# Side-chain swaps in a minibinder against an FCD domain-containing protein

The surface this binder covers is mostly helical, a stretch of hydrophobic side chains mixed with charged and polar ones. It belongs to the target, an FCD domain-containing protein from Erysipelotrichaceae. The binder is a 64-residue chain with two helices.

Target sequence: MSIALAAERADEAEIAKIRQCCNACADDIHNGSLHLQADIAFHSAIVEAAHNEVLVRITPMIHDGVGVFIDYQNHGQIEMTLQSHEAVCQAVETKNPDAAEKAMRAHMMHNQELIR

Starting binder: MSSSRSRRKRKKILKMAVQLRQLIFRIVIRTFINRDSGEDTADEVRSLERKAIKLFDAFLKAMR

Structure prediction before any mutation:
């Protein structure tokens, strides 16, 4: 297998993991379950795809901080969470960096409205 | 949140955490661009990493 094929397969696996975590979070929301852990897994999968030691070290504390103070039970914001996670995941799958950045910015702005 | 001052501090800390998630995601996306297209994003990624470390340090100080 050529180096180009190995790199392409790694990207596909990482994107599939991100999609998997996105779907798990959506399932929790649709089932009425608390989706905190699935949200953390979704964002962690995104970070791991960068293969960046700086990000891996700092991210857990950031995720814990967000999880403690975000109201994941706010039904008025749950649909926006679904839409923004899906938009981020689609942008990653289509490798559209401008769409991905825009989707994540919107997602983070919604999270700020959920701060308890 | 027991007081308005405590609530404001928590909101400031959480805004930094949200900003950090945003910076982290930008680093990820620029890394994907480099791997997928061959476009050299190394300087941009390094700059974003420095911003993330600086903001993370401020985040840790605010939590103390």

All structures and binding outcomes here are computed, and none has been tested by experiment. Swaps always refer to binder positions. Each variant is compared with the working design, the best so far, which begins as the starting binder.

## L20H and E49N

Problem: What follows from L20H in helix 1 and E49N in helix 2?

Solution: Predicted binding is reduced. Leu20 originally touches target Ile62, and Glu49 hydrogen-bonds to target Asn52. The variant has no reliable pose, so its contacts cannot explain the loss.

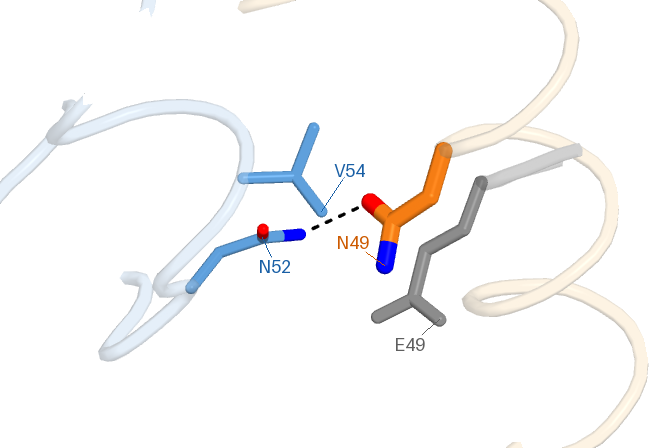
E49N near target Asn52 and Val54, with the old side chain gray, the new one orange and target residues blue. Only one of the repeated predictions is pictured each time, with dashes for its possible hydrogen bonds; a bond that most other predictions lack is treated as absent in the text.

## F25I and I33L

Problem: How do the helix 1 swaps F25I and I33L fare?

Solution: The pair is predicted to be harmful. Phe25 lies against target Ile46, Val88, Ala100 and Met104, and Ile33 against target Pro97. Both replacements are hydrophobic, yet the variant cannot be placed with confidence.

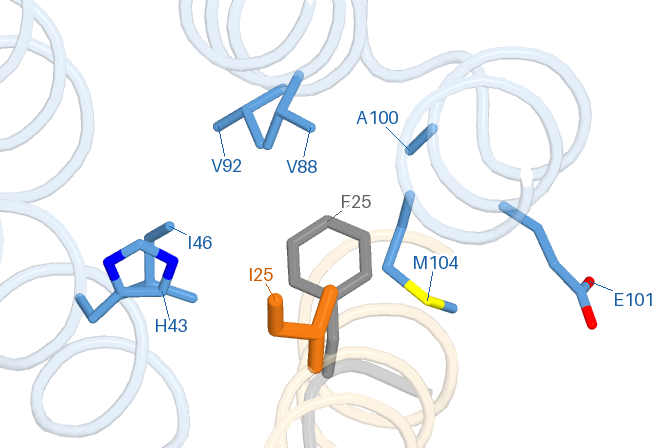
F25I with target Ile46, Val88, Ala100 and Met104.

## L14Q and R26E

Problem: What happens with L14Q and R26E in helix 1?

Solution: The modelled interaction gets weaker, and the pose is uncertain. Gln14 puts a polar group where leucine meets target Phe69 and Ile115. Glu26 may repel target Glu101, which forms a salt bridge with Arg26.

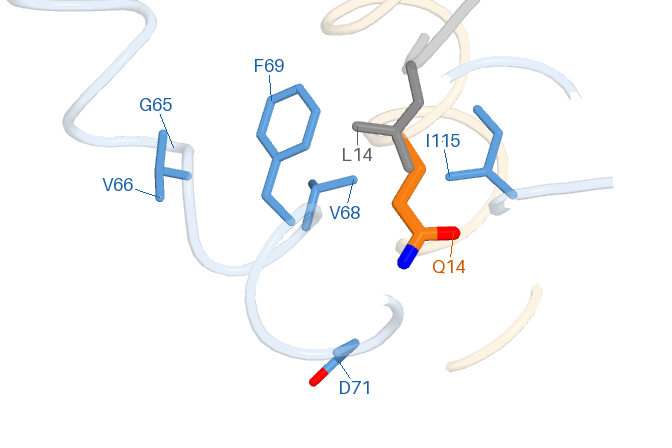
L14Q with target Phe69 and Ile115.

## L14A and F59Y

Problem: What does L14A do alongside F59Y in helix 2?

Solution: Predicted binding is improved, and this becomes the working design. Ala14 keeps leucine's partners and adds target Val68 and Tyr72, perhaps by letting the helix sit closer. Phe59 only grazes target Met61, whereas Tyr59 meets target Ile62 and hydrogen-bonds to the Gly65 backbone. Either swap could be responsible.

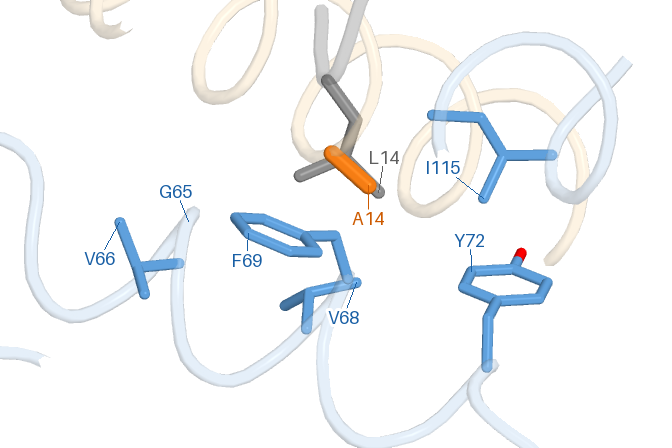
L14A with target Val68, Phe69, Tyr72 and Ile115.

## A14L and I24L

Problem: How does the working design respond to A14L and I24L in helix 1?

Solution: The modelled interaction weakens. Leu14 gives up target Val68 and Tyr72, while Leu24 keeps target Leu55 and adds Thr59. Binder Arg35 also loses its hydrogen bond to the target's Ala49 backbone.

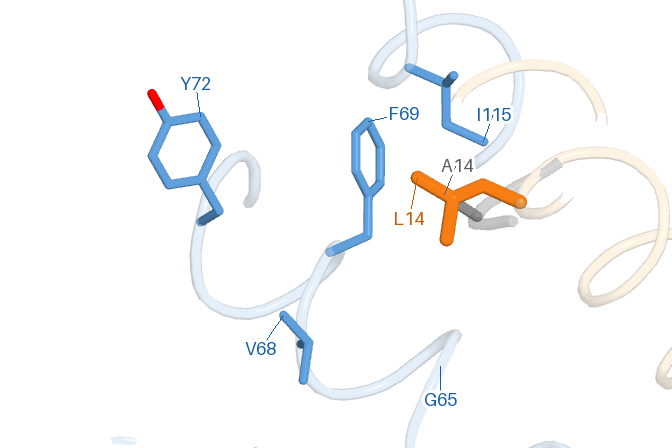
A14L with target Val68, Phe69 and Tyr72.

## A14Y and K15F

Problem: What comes of the neighbouring aromatic swaps A14Y and K15F?

Solution: Predicted binding is essentially unchanged, and the working design stays. Tyr14 trades target Val68 and Tyr72 for Val66 and a hydrogen bond to the Asn111 backbone. Phe15 keeps target Ile115 and adds Gln112. Position 14 can apparently hold a large residue, at least beside Phe15.

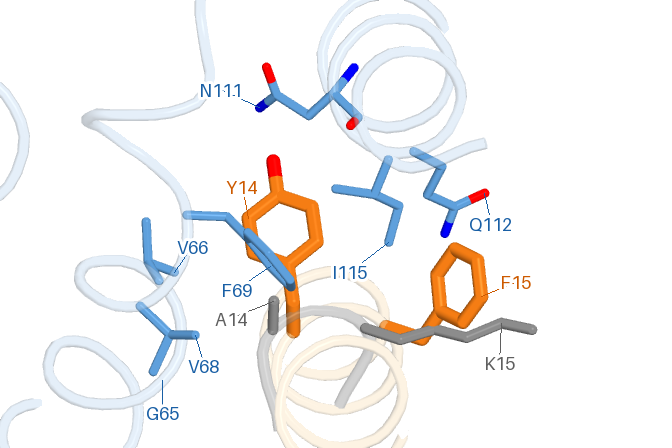
A14Y and K15F with target Phe69, Asn111, Gln112 and Ile115.

## R21V and F25A

Problem: What is the effect of R21V and F25A, mid-helix 1?

Solution: Predicted binding is sharply reduced. Arg21 forms a salt bridge with target Asp39 and a hydrogen bond with His43, while Phe25 covers the hydrophobic patch around target Met104. Neither shorter replacement holds a lasting contact.

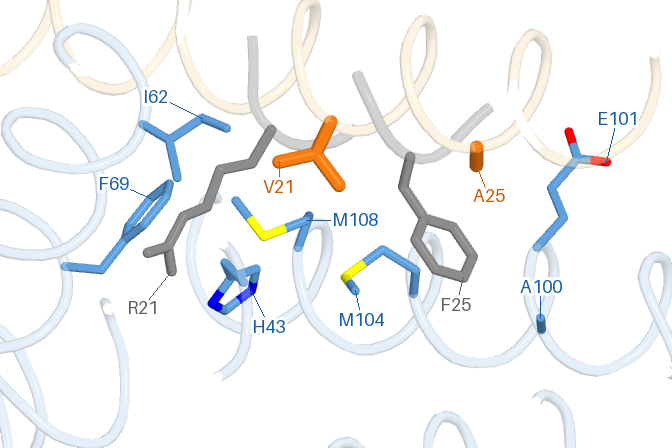
R21V and F25A with target His43, Met104 and Met108.

## T31E and F32W

Problem: How do T31E and F32W, late in helix 1, fare?

Solution: The modelled interaction gets stronger, and both swaps are kept. Thr31 merely brushes target Ala50, but the longer Glu31 hydrogen-bonds to target Asn52. Where Phe32 touches target Ala49, the broader Trp32 spreads over target Val92, Lys95, Asn96 and Pro97. Both changes plausibly contribute.

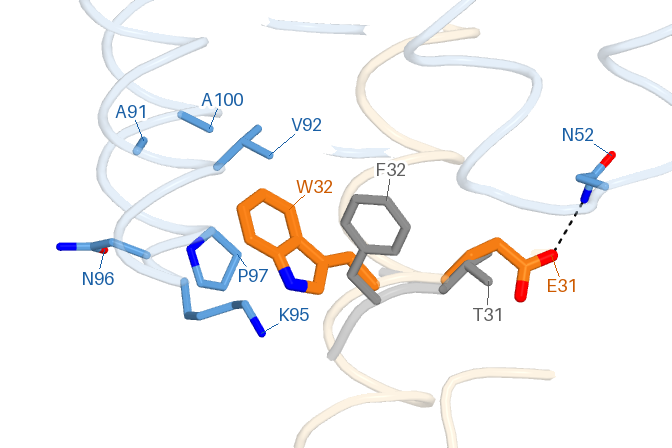
T31E and F32W with target Asn52, Val92, Lys95 and Pro97.

## W32V and R35M

Problem: What do W32V and R35M do in the same region?

Solution: They are predicted to be very harmful. Val32 touches target Ala49, Ala50 and Val92 but leaves the Lys95–Pro97 stretch. Met35 meets target Ala7 and cannot replace arginine's side-chain hydrogen bond to the Ala49 backbone.

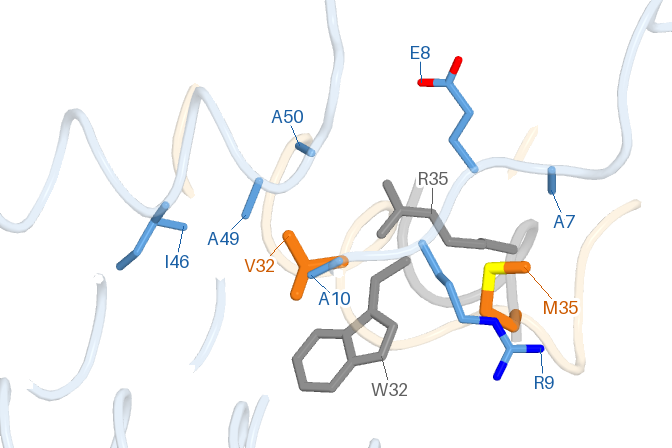
W32V and R35M with target Ala7, Ala49 and Ala50.

## A17V and F25N

Problem: What results from A17V and F25N in helix 1?

Solution: Predicted binding is improved, giving a new working design. Val17 offers more hydrophobic surface to alanine's partners, target Gly65 and Val66. Of phenylalanine's partners, Asn25 retains only target Met104. Binder Ile13 gains target Val68, and binder Val18 gains target Asn111, but the contacts do not clearly explain the improvement.

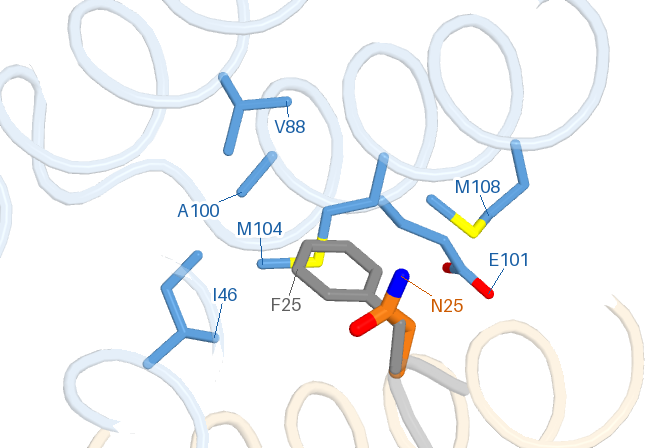
F25N with target Ile46, Val88, Ala100 and Met104.

## I24S and W32L

Problem: How does helix 1 take I24S with W32L?

Solution: The modelled interaction gets weaker. Ser24 still touches target Leu55, with less hydrophobic surface than isoleucine. Leu32 meets target Ala49 and Val92 but loses tryptophan's reach to Lys95, Asn96, Pro97 and Ala100.

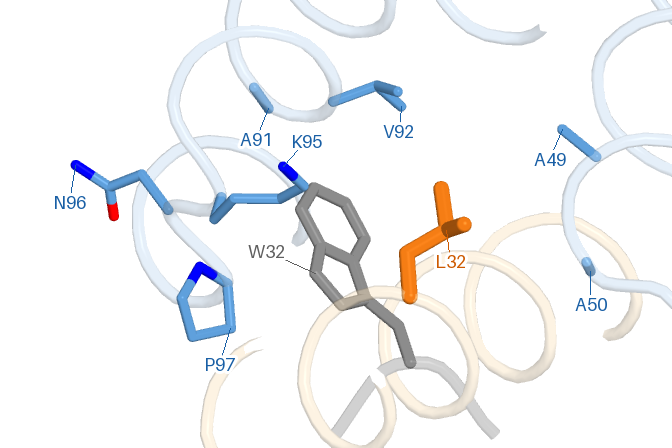
W32L with target Ala49, Val92, Lys95 and Pro97.

## I29Y and W32L

Problem: What if W32L comes with I29Y instead?

Solution: Predicted binding is reduced. Tyr29 keeps isoleucine's partners, target Ala100, Glu101 and Met104, and adds Ile46. Leu32 holds only target Pro97. Its presence in both this variant and the previous one suggests that tryptophan's breadth matters.

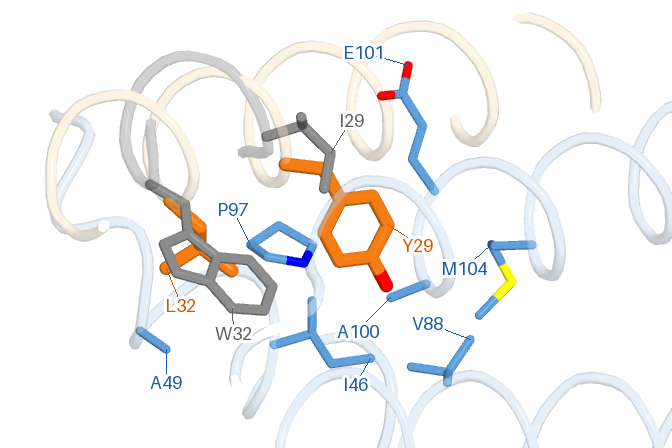
I29Y and W32L with target Ile46, Pro97 and Met104.

## A14V and V28I

Problem: What follows when A14V and V28I each enlarge a helix 1 side chain?

Solution: The modelled interaction gets much weaker. Val14 adds target Val68 and Tyr72, and Ile28 adds target Val47 and Leu55 to Ile46 and Ala50. Binder Arg30, however, loses its salt bridge with target Glu101. The added bulk may displace the helix, though the contacts leave the cause open.

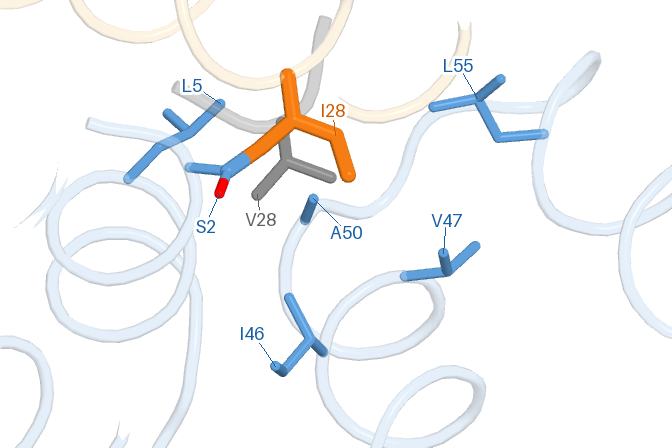
V28I with target Ile46, Val47, Ala50 and Leu55.

## I27Q and R35K

Problem: How do I27Q and the charge-preserving R35K fare?

Solution: Predicted binding is greatly reduced. Gln27 keeps target Leu55 but loses Asn52. In the working design, Arg35 forms salt bridges with target Asp11 and Glu14 and hydrogen-bonds to His51 and the Ala49 backbone. Lys35 has no stable contact, suggesting that this site needs arginine's branched hydrogen-bonding tip as well as its charge.

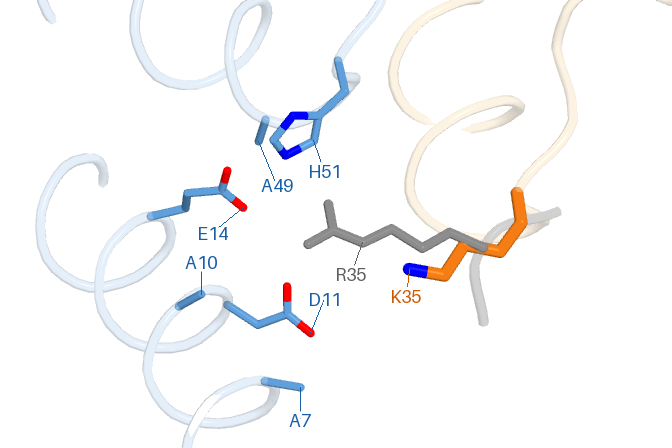
R35K with target Asp11, Glu14, Ala49 and His51.

## A14V and R35E

Problem: What does A14V do alongside the charge reversal R35E?

Solution: The combination is predicted to be harmful. Val14 again adds target Val68 and Tyr72. Glu35 keeps none of arginine's contacts and is probably repelled by target Asp11 and Glu14.

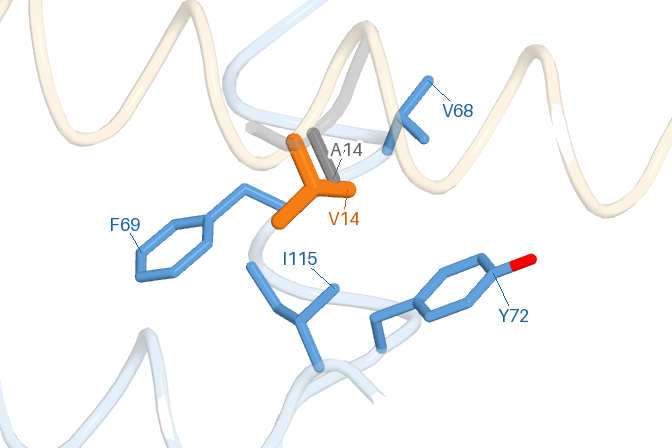
A14V with target Val68, Phe69, Tyr72 and Ile115.

## R21N and I53Y

Problem: What comes of R21N in helix 1 and I53Y in helix 2?

Solution: The modelled interaction weakens greatly. Short, neutral Asn21 keeps target Met108 but loses His43, Val66 and the Asp39 salt bridge. Tyr53 retains target Val54 and adds Arg57, which evidently does not compensate.

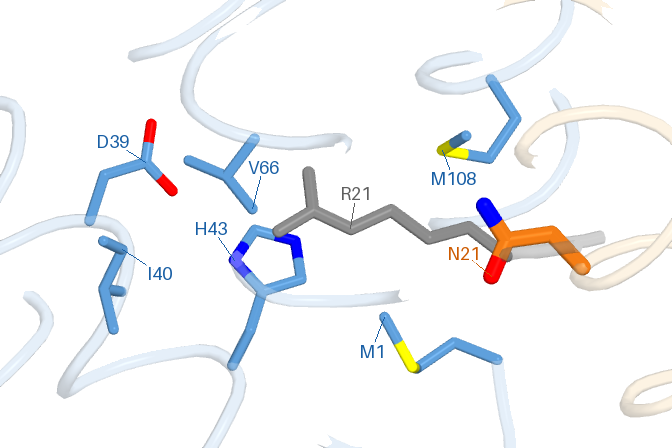
R21N with target Asp39, His43, Val66 and Met108.

## R21L and I29V

Problem: What is the effect of R21L and I29V in helix 1?

Solution: Predicted binding is strongly reduced. Leu21 touches only target Met108 and has no charge to pair with Asp39. Val29 shifts from target Ala100, Glu101 and Met104 to Pro97. Every variant lacking Arg21 fares far worse, which implicates that residue, although each carries a second swap.

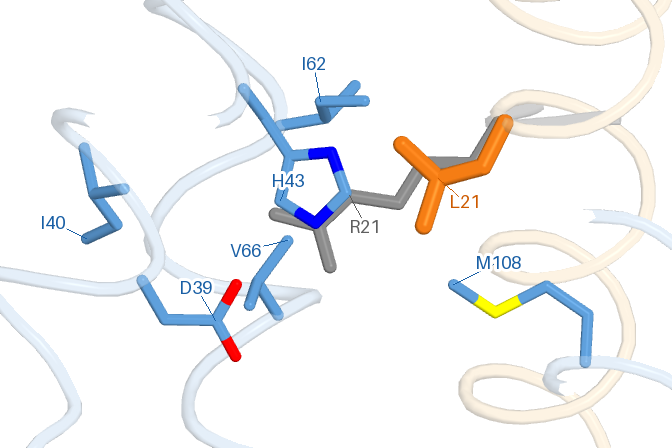
R21L with target Asp39, His43 and Met108.

## A52I and F56Y

Problem: How do the helix 2 swaps A52I and F56Y fare?

Solution: The pair is predicted to be harmless but brings no clear gain, and it is not kept. Ile52 rests against target Ile58, which alanine hardly reaches. Tyr56 keeps phenylalanine's partners, target Ile58, Met61 and Ile62. Binder Arg35 loses target Glu14 and His51, possibly offsetting the extra packing.

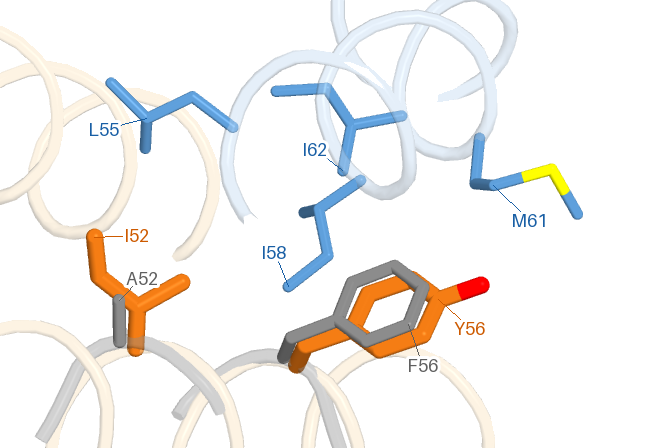
A52I and F56Y with target Ile58, Met61 and Ile62.

## The final design

The best design carries L14A, A17V, F25N, T31E, F32W and F59Y. Its modelled interface is confident, and its predicted binding is greatly improved over the start.

Final binder: MSSSRSRRKRKKIAKMVVQLRQLINRIVIREWINRDSGEDTADEVRSLERKAIKLFDAYLKAMR

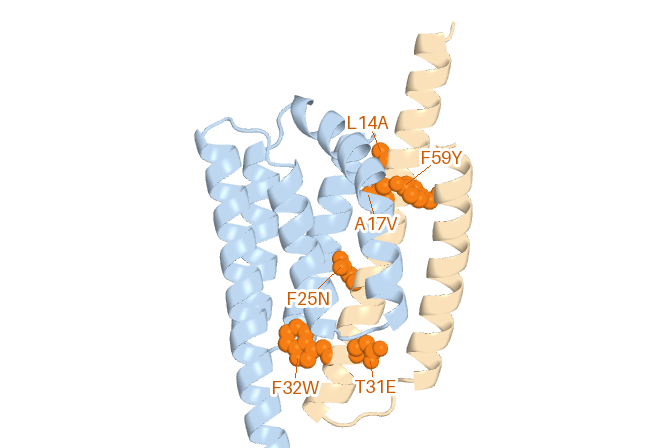
The whole final complex, with the target pale blue, the binder pale orange and side chains that differ from the start as orange spheres.

## What this target wants from a binder

Because all swaps come in pairs, preferences at single positions are inferences.

Along helix 1, the predictions favor Arg21 facing target Asp39, and Arg35 facing target Asp11, Glu14 and the Ala49 backbone. They favor broad, aromatic Trp32 over target Val92 to Pro97, with Glu31 hydrogen-bonding to target Asn52. Between these anchors, hydrophobic Ile24, Ile27, Val28 and Ile29 cover the surface around target Leu55, Ile46 and Met104.

Ala14 suits the patch at target Phe69 and Ile115, though tyrosine is tolerated together with Phe15. Position 25 can do without its ring when Asn25 accompanies Val17. On helix 2, the predictions favor an aromatic residue at 56 against target Ile58, Met61 and Ile62, and Tyr59 bonded to the target's Gly65 backbone.

They disfavor replacing Arg21 or Arg35, even with lysine at 35, shrinking Trp32, and placing valine at 14. Touching more target residues does not by itself improve predicted binding.